# Binding along a strand of Nocardia SecB

The surface this binder covers is a β-strand of the Nocardia preprotein translocase subunit SecB, together with a nearby helix and adjoining loops. The binder is a 94-residue minibinder. Every complex described here is a computer model, and every binding outcome is predicted from such models rather than measured.

Target sequence: MTDPAGKEHVYVAVGDLVDHVELTDVRFYEIAGRRSDTEDKQFSLQVVSRIEPTEIEIRCQTAVEGGGAQYKVDAGAVFAIDPPGTVPPEVAHEFAEKVGVMSVYPYARSAVANLGAQLNVDRPTLPLLRADNVRLNTPDAAPESDSG

Starting binder: GIEIRPEMIHNLNTGKITYEVGLKVDEKHKKILEEFVKDPELRRYLKRDKATIELEEDDEENTIEVEVSVVAPEQPKWLYEQHLDLLEKVQAAN

Predicted starting complex, target first:
């Protein structure tokens, strides 16, 4: 029996959405590395969300610069939503922060490490996403953040 | 279709963190984005936090993107909230 009211089902909280998704695919859109003379060290992470009633994709575009190379890894995690429903943008954003990025980032980190080995450069240094924390903090600097 | 793109850029040499949010839409929504750029409430946030805003057209893809960028220790709430409001206006115009 098809649920004709499925498009009116609304996921009002991230916890509700998490209980009704399944990761169905992790795919790479780009894996690239190149040697570079730059002395700069930079890490950037851009998150792109695609939201449909039946699925949500959290795509992370990771760029790393340092150690004699530049890297770009574009990967996405696809989650099936059951029952189909509307995911408000603020819920989707929270889902990306708490679940989506953590589902994709290890794949991006592994790809960057592999590219570094293939380019025969020093092992690229990535900031750690703490396994118990989605915040993109430098682990050594975290204690000073609550002084304000 | 419509893409909202938060980004965090961490300069590991200086510790500087830049937060950006972009919204890319079909060129037909250009007026809506131009009104967003001129919105007095947004302009007050941009001035207060020394944030920058850019509007960029891609004639080959027939798209337009607005991007707001700010240096801050944490992502300001107004940054994402203002883009959510813009997204609602664009969706209502489709």
């Amino acid at each position: 029996m098809t649920d004709p009211a499925g498009k009116e089902h609304v996921y009002v909280a991230v916890g509700d959405l998490v209980d009704h998704v399944e990761l169905t695919d992790v795919r790479f859109y780009e894996i690239a590395g190149r040697r570079s003379d730059t002395e700069d060290k930079q890490f950037s992470l851009q998150v792109v969300s695609r939201i449909e009633p039946t699925e949500i994709e959290i795509r992370c575009q990771t760029a790393v610069e340092g150690g004699g190379a530049q890297y770009k890894v574009d990967a996405g995690a696809v989650f099936a939503i059951d029952p189909p429903g509307t995911v408000p943008p603020e819920v989707a954003h929270e889902f990306a922060e708490k679940v989506g990025v953590m589902s994709v980032y290890p794949y991006a980190r592994s790809a960057v490490a592999n590219l570094g080995a293939q380019l025969n450069v020093d092992r690229p240094t990535l900031p750690l996403l703490r396994a118990d924390n989605v915040r993109l903090n430098t682990p050594d600097a975290a204690p000073e953040s609550d002084s304000g | 279709g419509i893409e909202i793109r938060p980004e965090m850029i961490h300069n590991l040499n200086t510790g500087k963190i830049t937060y950006e949010v972009g919204l890319k839409v079909d060129e037909k929504h250009k007026k809506i984005l131009e009104e967003f750029v001129k919105d007095p409430e947004l302009r007050r946030y941009l001035k207060r936090d020394k944030a920058t805003i850019e509007l960029e057209e891609d004639d080959e893809e027939n798209t337009i993107e607005v991007e707001v960028s700010v240096v801050a220790p944490e992502q300001p709430k107004w940054l994402y909230e203002q883009h959510l409001d813009l997204l609602e206006k664009v969706q209502a115009a489709n």

At the start, binder Pro6, Met8, His10 and Leu12 form backbone hydrogen bonds with target Val47, Leu45, Phe43 and Lys41, respectively. From the binder's third helix, Tyr80 rests on target His93 and Leu87 on target Pro89. Each step mutates the current lead, the best design so far, and is compared with it.

## Step 1. Position 12

Does the binder hold the target more tightly with isoleucine in place of Leu12?

Prediction: Seemingly not; its grip loosens. Leu12, in the loop after the binder's first strand, lies against target Lys41 and pairs with its backbone. The variant has no reliable placement on the target. Isoleucine branches next to the backbone, which may hinder that pairing. Leucine stays.

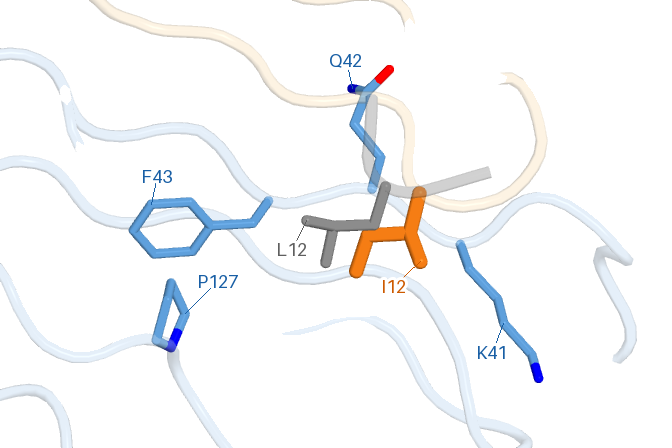
Isoleucine (orange) in place of binder Leu12 (gray), with target Lys41, Gln42 and Phe43 (blue). Here and below, any dashes link polar atoms that lie close in one sampled model; a bond that most other predictions lack is treated as absent in the text.

## Step 2. Position 7

Does aspartate in place of Glu7 reduce the binder's affinity?

Prediction: Yes, affinity seems to decrease. Binder Glu7 touches target Gln46 and hydrogen-bonds to it, while the variant's contacts are uncertain. Aspartate keeps the charge but is one carbon shorter, suggesting that reach matters. The mutation is dropped.

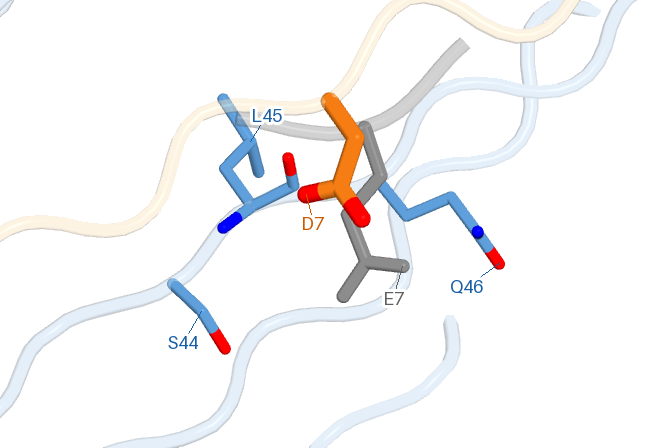
Aspartate in place of binder Glu7, with target Ser44, Leu45 and Gln46.

## Step 3. Positions 8, 10 and 27

Is the interaction likely to be reinforced by phenylalanine in place of both binder Met8 and His10, with lysine in place of Glu27?

Prediction: No, it is likely undermined. Binder Met8 nestles against target Phe43 and Leu136, His10 pairs with the target backbone, and Glu27 makes no lasting contact. No dependable complex emerges for the variant. Rigid rings may crowd the paired strands, but no single mutation can be blamed, and none is kept.

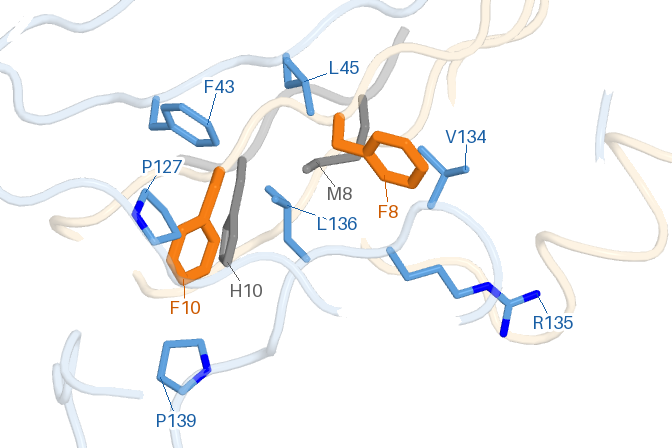
Phenylalanines in place of binder Met8 and His10, with target Phe43, Leu45 and Leu136.

## Step 4. Positions 12 and 75

Does the binder hold on more tightly with glutamate in place of Leu12 and leucine in place of Gln75?

Prediction: Seemingly not; its grip stays similar. Binder Glu12 preserves the backbone bond and packing with target Lys41 and adds a salt bridge, while binder Asn13 gains a bond to that lysine's backbone. Position 75 only grazes the target either way. An exposed salt bridge may barely repay the cost of displacing water. The starting design remains the current lead.

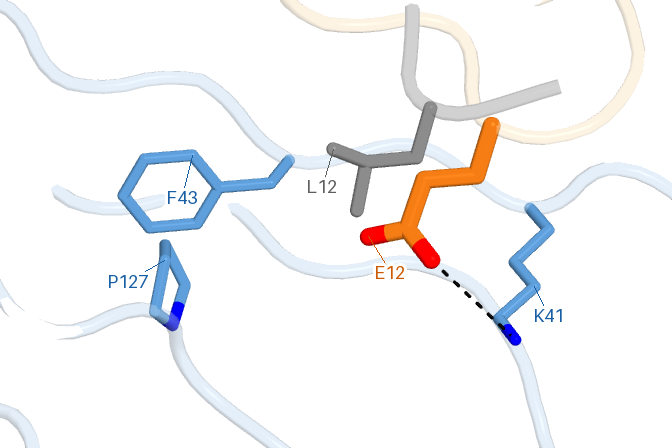
Glutamate in place of binder Leu12, with target Lys41, Phe43 and Pro127.

## Step 5. Position 7

Does leucine in place of Glu7 reduce the binder's affinity?

Prediction: Yes, affinity seems to fall sharply, and the mutation is dropped. The variant cannot be positioned with confidence. Leucine is branched and nonpolar, probably a poor neighbour for the amide of target Gln46, which glutamate meets with a flexible, polar-tipped chain.

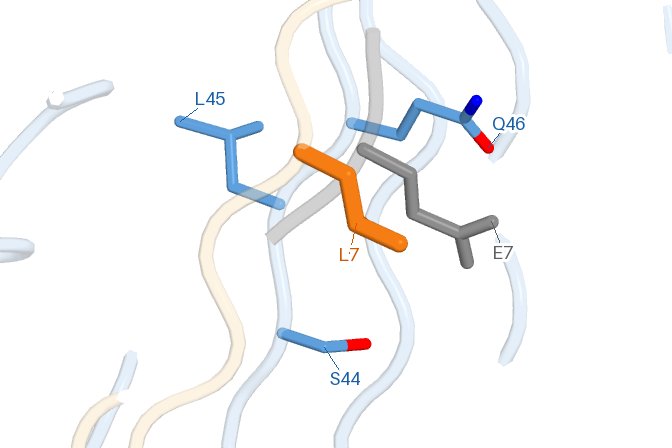
Leucine in place of binder Glu7, with target Ser44, Leu45 and Gln46.

## Step 6. Position 8

Is the interaction likely to be reinforced by histidine in place of binder Met8?

Prediction: No, it is likely badly undermined, leaving the bound arrangement uncertain. Methionine can bend to fit against target Phe43 and Leu136, whereas a rigid, polar ring probably suits that greasy patch poorly. Methionine stays.

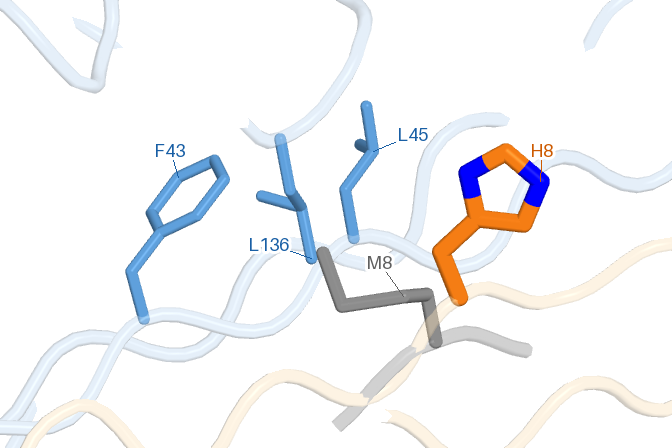
Histidine in place of binder Met8, with target Phe43, Leu45 and Leu136.

## Step 7. Positions 6 and 84

Does the binder hold on more tightly with isoleucine in place of Pro6 and alanine in place of Leu84?

Prediction: Seemingly yes, and this becomes the current lead. The binder shifts on the target. Its Ile6 keeps the backbone bond to target Val47 but packs against target Leu136 instead of Val47. Binder Ala84 loses leucine's faint contact with target Pro89 and Glu90. Isoleucine suits strands and has the backbone NH that proline lacks, a plausible advantage, though this step does not separate the mutations.

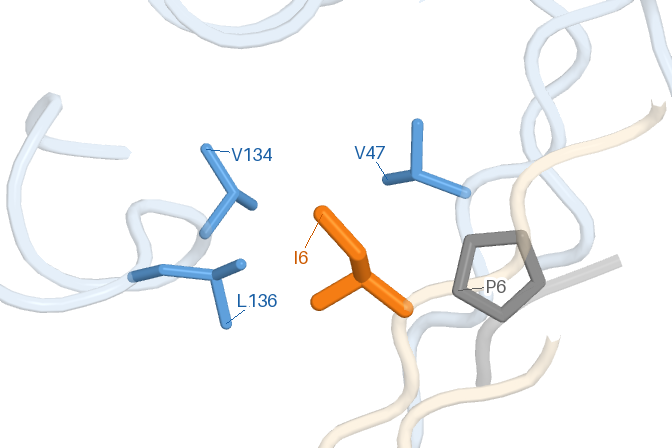
Isoleucine in place of binder Pro6, with target Val47, Val134 and Leu136.

## Step 8. Position 80

Does methionine in place of Tyr80 reduce the binder's affinity?

Prediction: No, affinity seems steady. In the current lead, Tyr80 lies against target Leu136 and Asn137; methionine merely brushes target His93. Binder Arg5 gains a hydrogen bond to target Gln46 as binder Glu7 loses one. The tyrosine's packing appears dispensable, but the current lead stands.

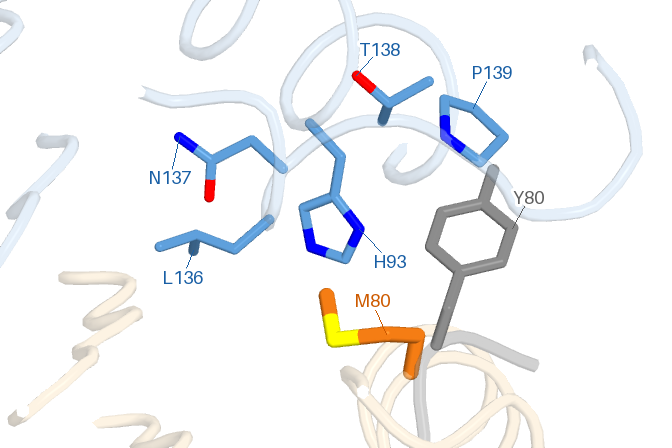
Methionine in place of binder Tyr80, with target His93, Leu136 and Asn137.

## Step 9. Position 12

Is the interaction likely to be reinforced by proline in place of binder Leu12?

Prediction: No, it is likely severely undermined. Leucine touches target Lys41 and Gln42, while the variant finds no convincing fit. Proline restricts the backbone and cannot donate a hydrogen bond, so it may break the pairing with target Lys41. Leucine stays.

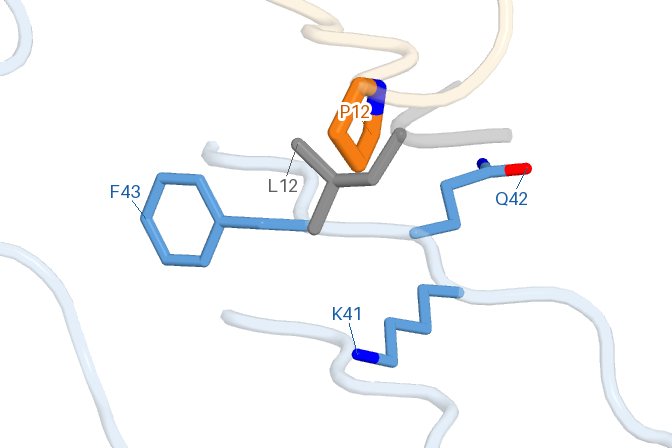
Proline in place of binder Leu12, with target Lys41, Gln42 and Phe43.

## Step 10. Position 2

Does the binder hold on more tightly with lysine in place of Ile2?

Prediction: Seemingly not; its grip loosens. The backbone bond to target Ile51 survives. Binder Tyr80 and Glu88 gain contacts with target Glu90 and Pro89, respectively, while binder Glu7 loses its bond to target Gln46. These mixed changes do not clearly explain the result. Isoleucine stays.

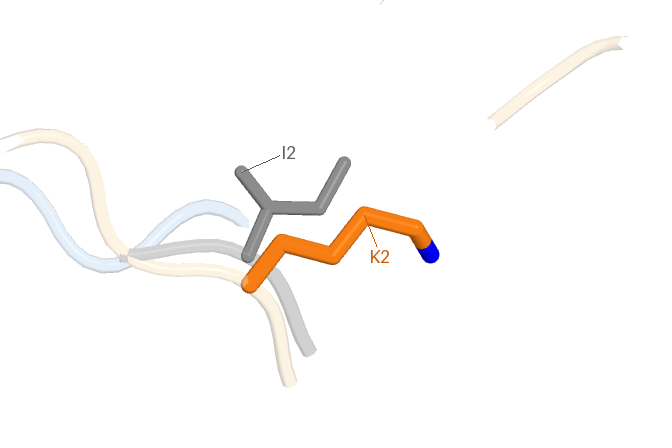
Lysine in place of binder Ile2, with no target residue near enough to be drawn.

## Step 11. Positions 13, 75 and 80

Does aspartate in place of Asn13, with phenylalanine in place of both Gln75 and Tyr80, reduce the binder's affinity?

Prediction: Yes, affinity seems to decrease. The hydrogen bond from binder position 13 moves from the backbone of target Glu39 to that of Lys41, and the new negative charge sits near target Asp40. Binder Phe75 and Phe80 leave target Leu136 for Asn133 and His93, and binder Glu7 loses its bond to target Gln46. Repulsion may contribute, though it is not tested alone. All three mutations are dropped.

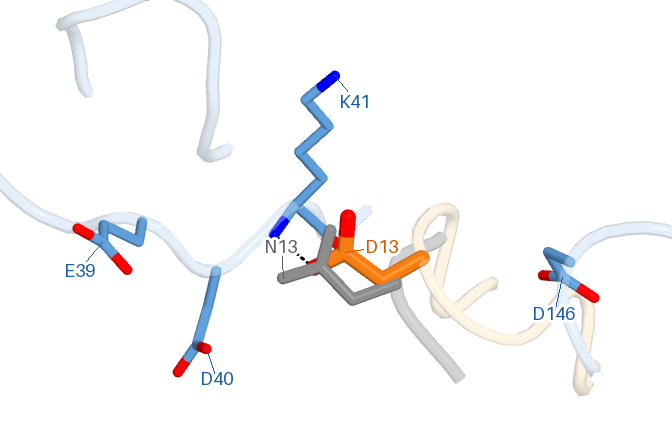
Aspartate in place of binder Asn13, with target Glu39, Asp40 and Lys41.

## Step 12. Position 87

Is the interaction likely to be reinforced by histidine in place of binder Leu87?

Prediction: Yes, it is likely reinforced, and histidine joins the current lead. Both side chains rest on target Pro89, but a flat ring may fit proline better. Binder Gln91 also gains contact with target Thr86. The hydrogen bond from binder Glu7 to target Gln46 disappears, so it seems inessential.

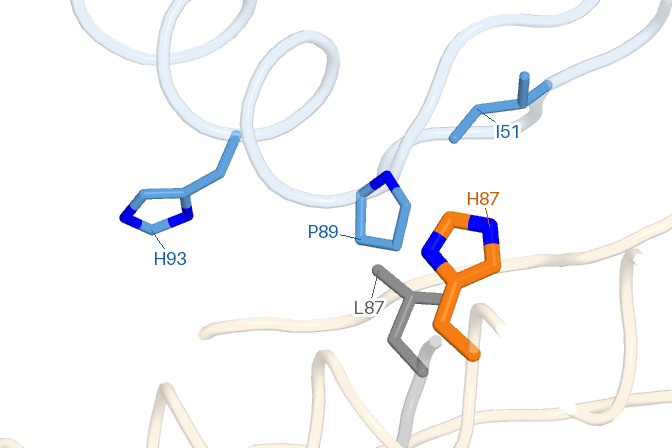
Histidine in place of binder Leu87, with target Ile51, Pro89 and His93.

## Step 13. Position 84

Does the binder hold on more tightly with leucine in place of Ala84?

Prediction: Seemingly yes, and the restored leucine is kept. Alanine scarcely reaches target Pro89, whereas leucine settles against both Pro89 and Glu90, probably burying more surface. Binder Glu88 now meets target Pro89 too. This suggests that Ile6 supplies the gain in step 7.

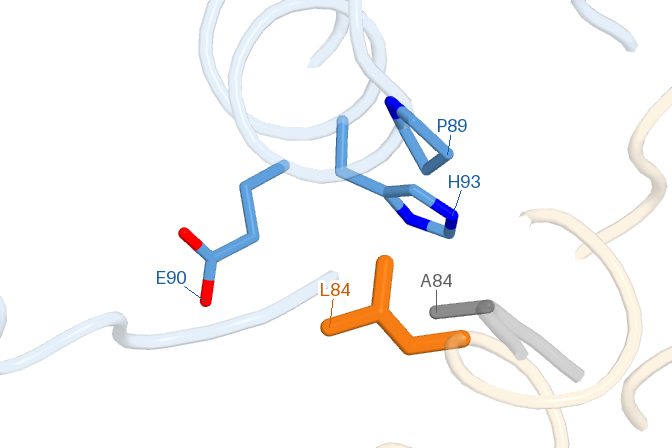
Leucine in place of binder Ala84, with target Pro89, Glu90 and His93.

## Step 14. Positions 2, 70 and 91

Do leucine in place of Ile2, isoleucine in place of Val70 and glutamate in place of Gln91 reduce the binder's affinity?

Prediction: No, affinity seems steady. Binder Leu2 loses the backbone bond to target Ile51, binder Glu91 trades a bond to target Val87 for contact with Pro89, and position 70 stays off the interface. Elsewhere, binder Glu3 meets target Arg50 and binder Glu74 forms a salt bridge with target Arg135. Gains and losses may cancel, and the current lead stands.

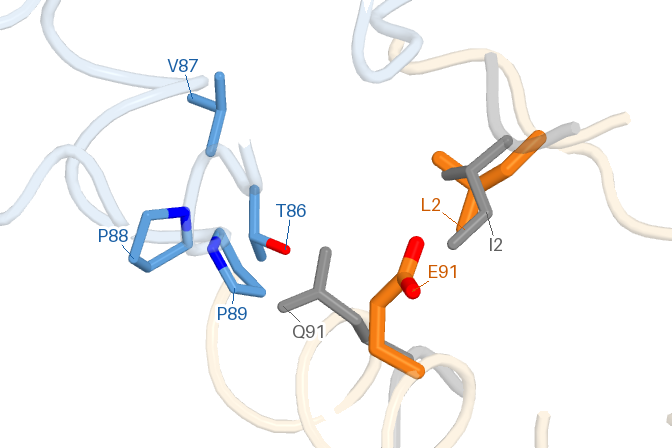
Glutamate in place of binder Gln91 and leucine in place of binder Ile2, with target Thr86, Val87 and Pro89.

## Step 15. Position 5

Is the interaction likely to be reinforced by lysine in place of binder Arg5?

Prediction: No, it is likely left as is. Lysine gives up arginine's hydrogen bond and packing with target Gln46 but still lies across target Val48. The hydrocarbon stem they share may be the useful part. Arginine stays.

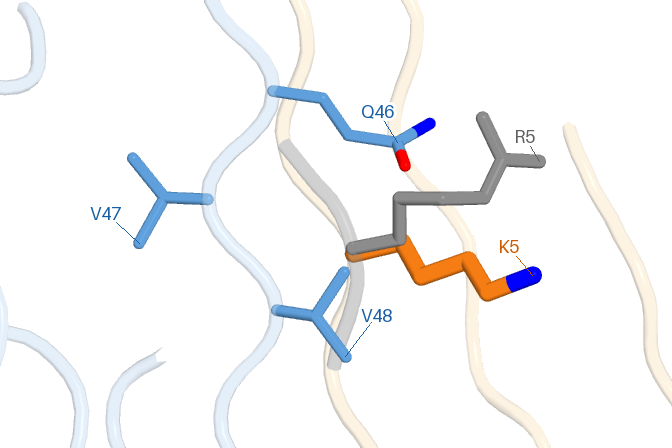
Lysine in place of binder Arg5, with target Gln46, Val47 and Val48.

## Step 16. Position 7

Does the binder hold on more tightly with lysine in place of Glu7?

Prediction: Seemingly yes, and lysine is carried forward. Both residues lean on target Gln46, so the contacts do not explain the gain. Taken with the aspartate and leucine variants, the result suggests a preference for a long, polar-tipped chain that need not be acidic.

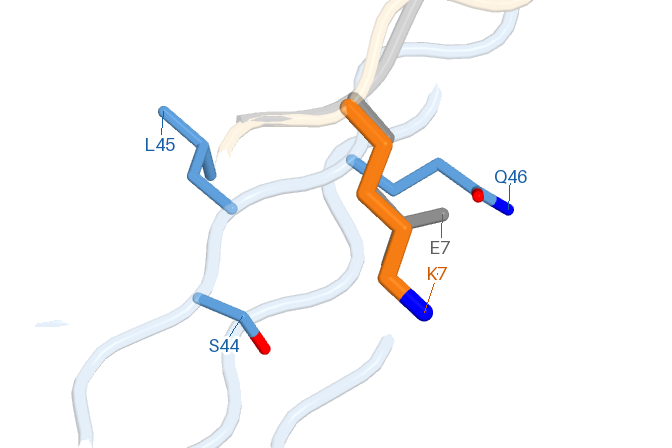
Lysine in place of binder Glu7, with target Ser44, Leu45 and Gln46.

## Step 17. Positions 19, 88 and 93

Do tryptophan in place of Tyr19, arginine in place of Glu88 and glutamate in place of Ala93 reduce the binder's affinity?

Prediction: No, affinity seems to increase, and all three are kept. Binder Glu88 puts a like charge beside target Glu90; arginine forms a salt bridge there and still touches target Pro89. Binder Trp19 newly grazes target Arg135, while binder position 93 makes no lasting contact. The charge reversal is a plausible explanation, but no variant isolates it.

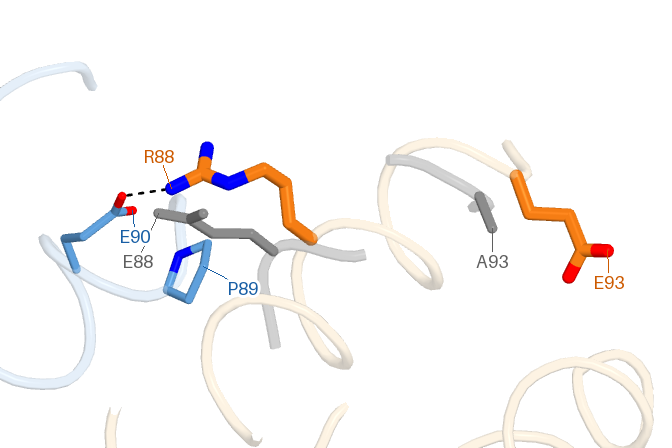
Arginine in place of binder Glu88 and glutamate in place of binder Ala93, with target Pro89 and Glu90.

## What this target asks of a binder

The design from step 17 is the best overall, with a confidently modelled interface and far better predicted binding than the start. It differs from the start by Ile6, Lys7, Trp19, His87, Arg88 and Glu93.

Final binder: GIEIRIKMIHNLNTGKITWEVGLKVDEKHKKILEEFVKDPELRRYLKRDKATIELEEDDEENTIEVEVSVVAPEQPKWLYEQHLDLHRKVQAEN

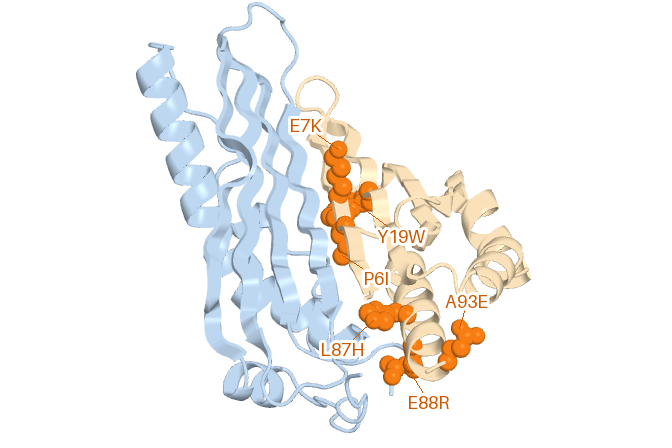
The whole final complex, with the target pale blue, the binder pale orange and side chains that differ from the start as orange spheres.

The predictions favor a binder whose first strand and following loop pair with the target backbone from Lys41 to Ile51, through binder positions 2, 4, 6, 8, 10 and 12. Along this stretch they favor isoleucine at 2, isoleucine at 6 against target Leu136, and flexible, nonpolar methionine at 8 against target Phe43. Arginine or lysine serves at 5, over target Val48, and lysine does best at 7, beside target Gln46. Position 12 takes leucine and appears to tolerate glutamate.

They also favor a binder helix that covers target Pro89 and Glu90, with leucine's bulk at 84, a histidine ring at 87 and, less certainly, a positive charge at 88.

The predictions argue against aspartate or leucine at binder position 7, histidine at 8, proline or isoleucine at 12, and lysine at 2. With less certainty, because other mutations accompany them, they also disfavor proline at 6, phenylalanines at 8 and 10, and an acidic residue at 13 beside target Asp40.